The site on this stress-response A/B barrel domain-containing protein posed a mixed chemical problem: a binder had to cover aromatic and aliphatic side chains on strands and neighbouring helices while accommodating the charges and backbone polar groups among them. All structures and outcomes here were predictions drawn from modelled interfaces, and none was measured.

Target sequence: MVHHICQLQTYDRVNPEAIETIMVETRIRLLKIPEVSNLRVGKRIDKVHNPFTLFFSYDVDNMEKLRQVHDSAVYIQFQRQIIEPNVSWVDARNYEMEPGKDVAYS

Starting minibinder, 92 residues: SMARYSDEEVRRAAAEALEEARRRYGGSSGSLRDVSLSDVRVNLRGALEKYPDDLRAAMRRLGDYYAPYIADEEEADAFVERVVEIARDLQQ

Backbone model:
């Protein structure tokens, strides 16, 4: 399983209300993509040594599924309509996960 | 100066740069096949807007960011220079 994290720097013209709109639209659009699981969307608390205004992250089964997400019409429209007008820089990272090990024993 | 680069020009330049880099440097030794074209488009436009009067600085930012995705250091340096060449074509 792969965890995909995108940290996003917005343009200076993007105000707090627009940031909230980006977060809402990210949830609405990315949750429609069947390969996407465990979506997280968060906004920066403070900018000390952190240029990234917000992030989103999600899980996919493997790197081939991640490429299918990025090639999907839903994702492409999300990028064109929400990300490109507002985001000046994206830092994307991929992590291999073992979700069965990230659980509490009872 | 904001009209200097249309969305279509940025999209085409990002696609050309990434496709060329994958052909030349993204074989078994590189991670370029995992780079999102959508992210390259965002970063190209962001670099161009950060340095609206200094195209070389904009392209150095973009090239330096993606160079580590290329395993061979000499090929990574060549990629940065190629990104600068592509940007010159945007200026006409």
């Amino acid at each position: 399983m792969v965890h995909h994290i995108c940290q996003l720097q917005t343009y200076d013209r993007v105000n707090p209300e627009a940031i909230e709109t980006i977060m809402v639209e990210t949830r609405i659009r990315l949750l429609k993509i069947p390969e996407v699981s465990n979506l997280r969307v968060g906004k920066r608390i403070d900018k000390v040594h952190n240029p990234f205004t917000l992030f989103f992250s999600y899980d996919v089964d493997n790197m081939e599924k991640l490429r299918q997400v990025h090639d999907s019409a839903v994702y492409i429209q999300f990028q064109r309509q929400i990300i490109e007008p507002n985001v000046s820089w994206v830092d994307a990272r991929n992590y291999e996960m073992e979700p069965g090990k990230d659980v509490a024993y009872s | 100066s904001m009209a200097r680069y249309s969305d279509e020009e940025v999209r085409r330049a990002a696609a050309e740069a990434l496709e060329e880099a994958r052909r030349r440097y993204g074989g078994s030794s590189g991670s370029l096949r995992d780079v999102s074209l959508s992210d390259v488009r965002v970063n190209l436009r962001g670099a161009l807007e950060k340095y609206p009067d200094d195209l070389r600085a904009a392209m150095r930012r973009l090239g330096d960011y993606y160079a580590p995705y290329i395993a061979d250091e000499e090929e990574a340096d060549a990629f940065v220079e190629r990104v600068v060449e592509i940007a010159r074509d945007l200026q006409q």

In the binder's second helix, V42 lay against target E84, V87, W89 and V90, while binder N43 hydrogen-bonded to the backbone of target V90. From the third helix, R61 and Y65 rested on target W89. Every swap below was made in the binder.

The first design, P68Q/R82A/Q91L, came out ahead in the prediction. Proline 68, in the third helix, had made no steady contact, whereas glutamine hydrogen-bonded to target R93. The two fourth-helix positions stayed out of the interface, so the new bond was a plausible cause, though not an isolated one. All three swaps were carried forward.

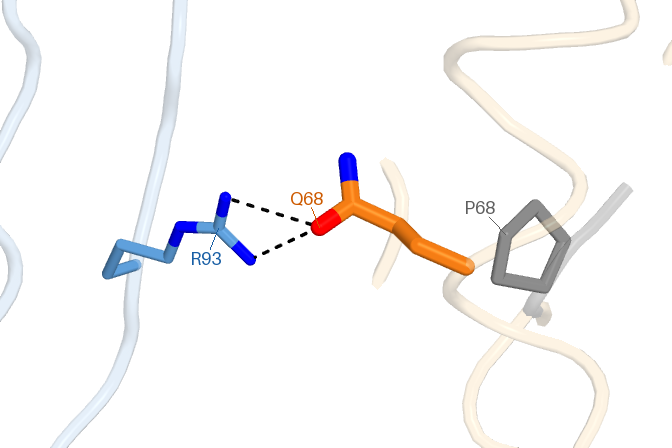
P68Q beside target R93, with the old side chain gray, the new one orange and the target's residues blue. These views use one predicted model apiece and draw its polar contacts as dashes; some don't hold up in repeat predictions, and the text doesn't count them.

V42S/R45H/L62E ranked far worse than the best design so far. Serine traded the nonpolar packing of binder V42 for a hydrogen bond to target Q79. Binder H45 engaged target Y11 and E84, while binder E62 only grazed target W89. The new polar contacts probably could not repay the lost packing.

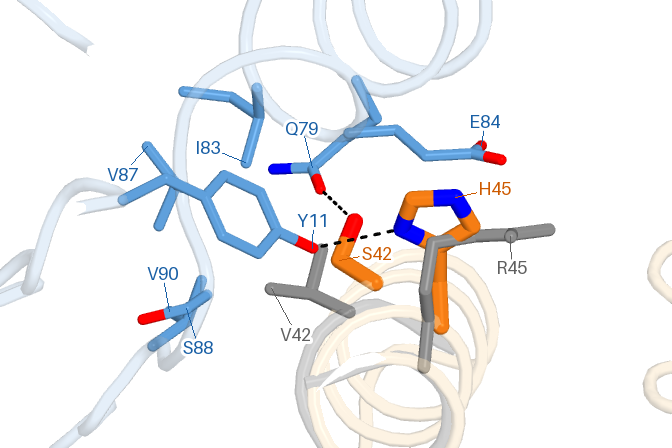
V42S and R45H with target Y11, Q79, E84 and V90.

With D34Q/R61Q/Q68K, the modelled interface deteriorated. Binder loop residue 34 still met target M63, and binder Q61 still met target W89. Lysine 68, however, lost the bond to target R93, a poor partner for another cation, and binder V42 slipped off target W89.

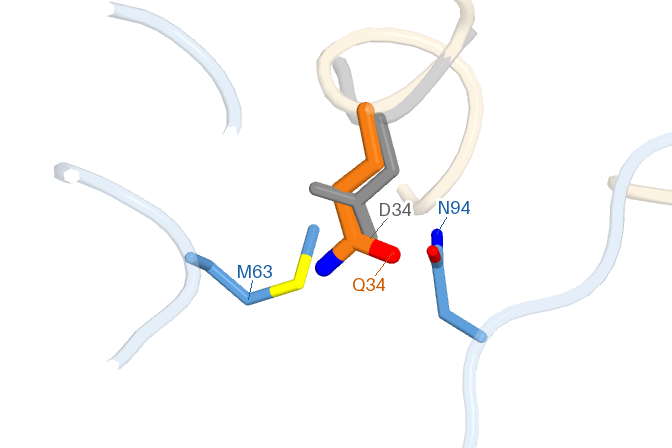
D34Q near target M63 and N94.

R11N/D34N/D39W came out behind in the prediction. Where binder D39 had touched target V90, tryptophan also reached target C6, L8, F56, Q79 and I83 and hydrogen-bonded to Y75. Binder N34 added a bond to target R67. These gains were perhaps offset by losing the salt bridge from binder R11 to target E84, the packing of binder V42 on target V90, and the bond from binder Y65 to target D91.

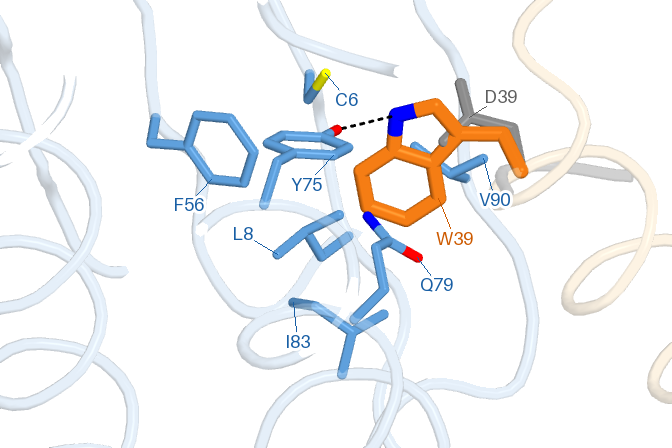
D39W among target C6, L8, F56, Y75 and I83.

D39L/N43M/Y65R ranked far worse, and the binder could not be placed reliably. Methionine lacked the amide with which binder N43 had probably bonded to the target backbone, and arginine replaced the ring lying against target W89. Either loss could have contributed.

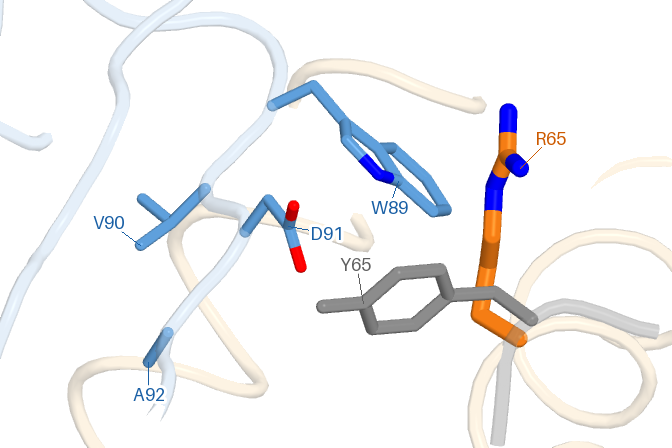
Y65R laid onto the earlier design's pose, with target W89, V90, D91 and A92.

The prediction put D34Q/N43K/Q68D far behind, again without a dependable pose. Charged side chains replaced the neutral hydrogen-bonding partners of target V90 and R93. Lysine may have suited the close approach to the strand poorly, but its effect was not separated from the others.

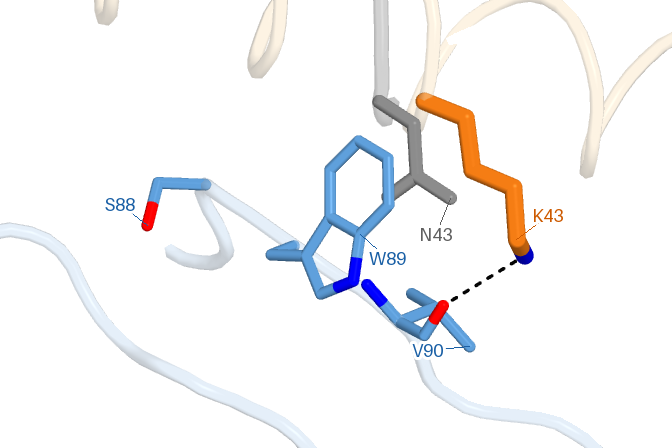
N43K beside target S88, W89 and V90.

The modelled interface deteriorated sharply with D39E/R45A/G46S. Glutamate kept the contact with target V90, and serine added a bond to the backbone of target S88. Alanine gave up a glancing contact with target Y11, which binder E49 also left, and the salt bridge from binder R11 disappeared. These modest changes did not readily explain so large a decline.

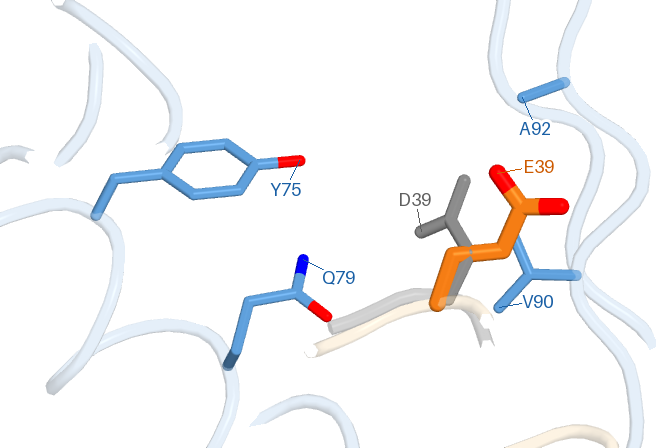
D39E with target Y75, Q79, V90 and A92.

V42H/R45W/Y65I fell far behind in the prediction and gave no trustworthy pose. Histidine and tryptophan may have crowded the second helix where compact valine had fitted against the target, while isoleucine removed an aromatic partner of target W89.

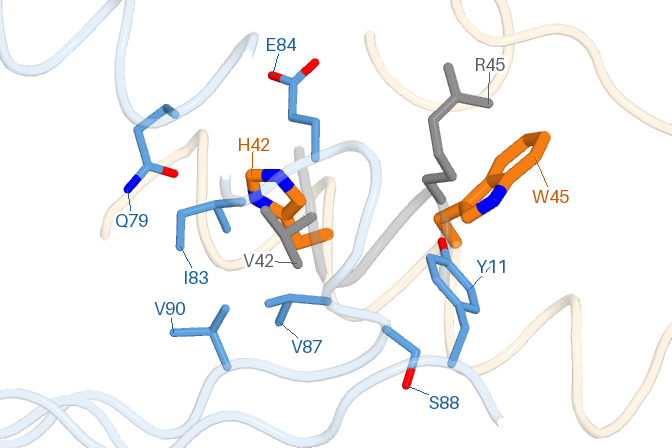
V42H and R45W near target Y11, E84, V87 and V90.

V42A/N43W/R61M likewise ranked far worse, leaving the binder's placement uncertain. Alanine offered less nonpolar surface than valine, and tryptophan put a bulky ring where a small amide had met the strand. Together they probably spoiled the fit around target W89 and V90.

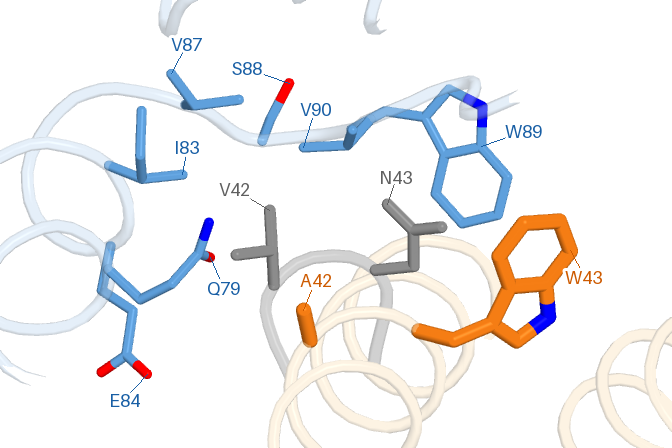
V42A and N43W beside target V87, S88, W89 and V90.

For D39M/V42R/R61I, the modelled interface deteriorated greatly. The binder shifted, with its M39 against target H70, Y75 and Q79 and its R42 retaining only target V90 of valine's former partners. New hydrogen bonds formed to target R67, H70 and D71, suggesting that the long, charged arginine had been accommodated by moving to a poorer position.

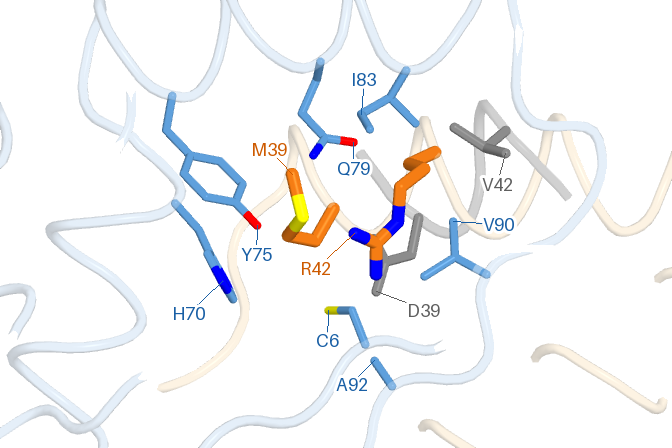
V42R and D39M with target H70, Y75, Q79 and V90.

V42S/R61L/Y65F came out far behind in the prediction. Binder L61 and F65 both stayed on target W89, but phenylalanine lacked the hydroxyl to bond with target D91, and binder Q68 lost target R93. Serine 42 merely brushed the surface that valine had covered, again suggesting a cost for lost packing.

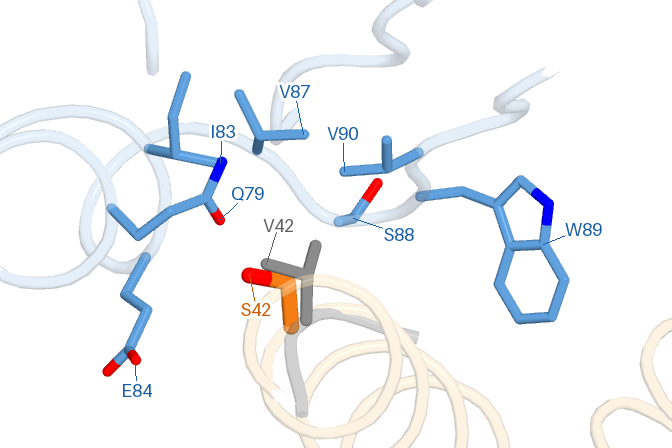
V42S facing target E84, V87, W89 and V90.

R11M/S38R/D39E ranked far worse. Binder R38 reached target I76 in addition to Q79, and binder E39 remained on target V90. Methionine in the first helix, however, forfeited the salt bridge to target E84, and binder V42 lost target W89. The contacts did not single out a responsible swap.

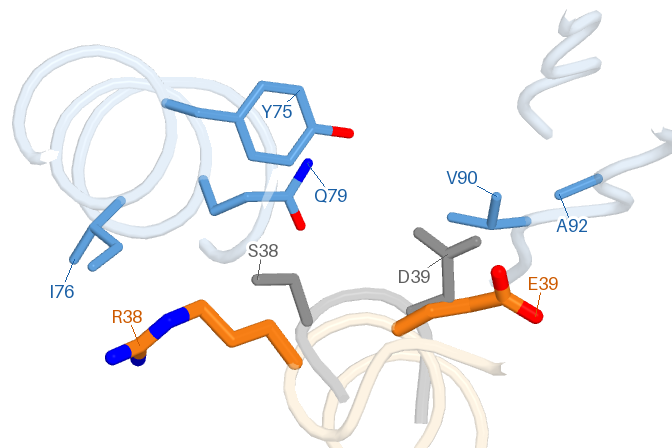
S38R and D39E near target Y75, I76, Q79 and V90.

With D39L/N43S/A47S, the modelled interface deteriorated severely. Leucine still touched target V90, serine 43 preserved the bond to its backbone, and serine 47 only skimmed target S88 and W89. Binder V42 exchanged target W89 for I83, and binder R11 lost its salt bridge. Keeping the backbone bond was apparently not sufficient.

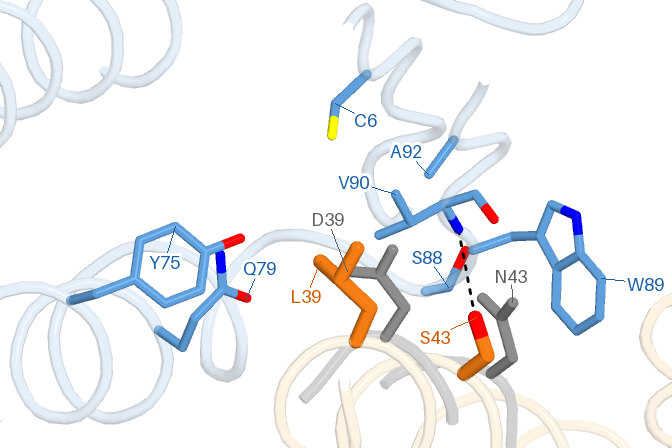
D39L and N43S with target Y75, S88, W89 and V90.

The prediction placed R11L/R41E/V42E far behind, with no reliable pose. Although R41E removed a positive charge near target R80, both new carboxylates would have lain near target E84, one in valine's largely nonpolar seat. Repulsion and the cost of burying charge were likely causes.

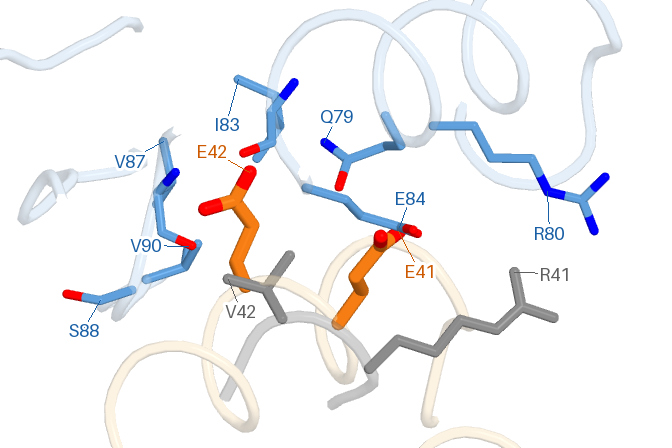
V42E and R41E laid onto the earlier design's pose, near target R80, E84 and V87.

V42L/N43F/E49V ranked far worse and could not be positioned with confidence. Leucine kept position 42 nonpolar but enlarged it, phenylalanine removed the amide facing target V90, and valine shortened the side chain that had met target Y11. Whether leucine alone would have been tolerated remained unknown.

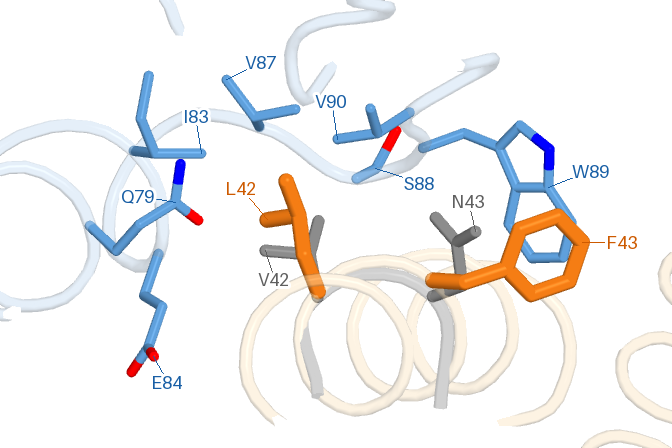
V42L and N43F laid onto the earlier design's pose, with target V87, W89 and V90.

D39H/R61F/D77P ranked better than the best design so far. Histidine kept the contact with target V90 and both packed against and hydrogen-bonded to target Y75. Phenylalanine replaced arginine against target W89, plausibly a better match for the indole, while proline in the fourth helix made no steady contact. Binder R11 lost its salt bridge, but binder R41, V42 and R45 gained contacts with target E84, S88 and Y11, respectively. The three swaps were kept, and none could be credited alone.

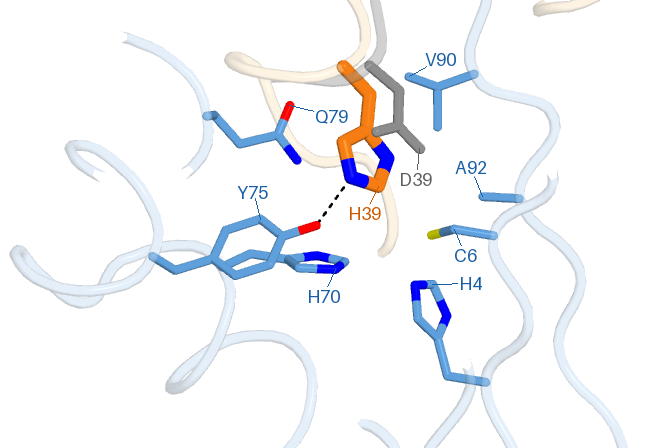
D39H among target H70, Y75, Q79 and V90.

The best design overall thus combined P68Q/R82A/Q91L with D39H/R61F/D77P. It ranked far better than the start, and its interface was predicted with confidence.

Final sequence: SMARYSDEEVRRAAAEALEEARRRYGGSSGSLRDVSLSHVRVNLRGALEKYPDDLRAAMRFLGDYYAQYIADEEEAPAFVEAVVEIARDLLQ

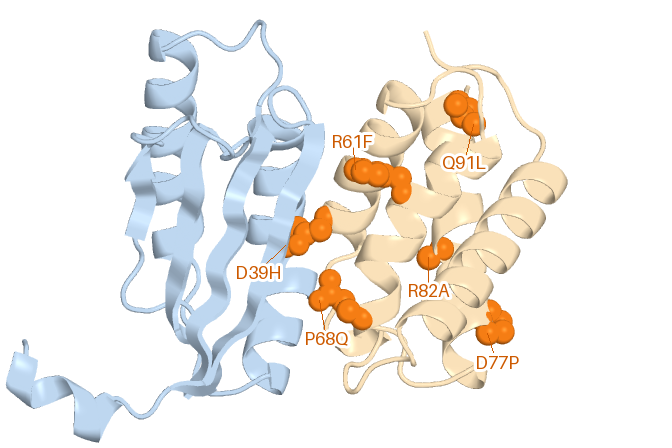
The final complex, with the target pale blue, the binder pale orange and side chains that differ from the start as orange spheres.

The predictions favored a second helix seated closely along target V87 to V90, with compact, nonpolar valine at binder position 42 and asparagine at 43 bonding to the target backbone. Every design that altered either ranked far worse, although always alongside other swaps. At binder position 39, the best design used a modest polar ring to reach target Y75; designs with tryptophan, leucine, methionine or glutamate there all fell behind.

On the third helix, the favored combination placed aromatic F61 and Y65, together with L62, against target W89, and a neutral amide at binder position 68 opposite target R93. Binder R41, R45 and E49 supplied polar contacts around target E84 and Y11. The predictions argued against shrinking, enlarging or charging binder positions 42 and 43, against replacing binder Y65, and against adding contacts elsewhere at the expense of the close fit on the strand.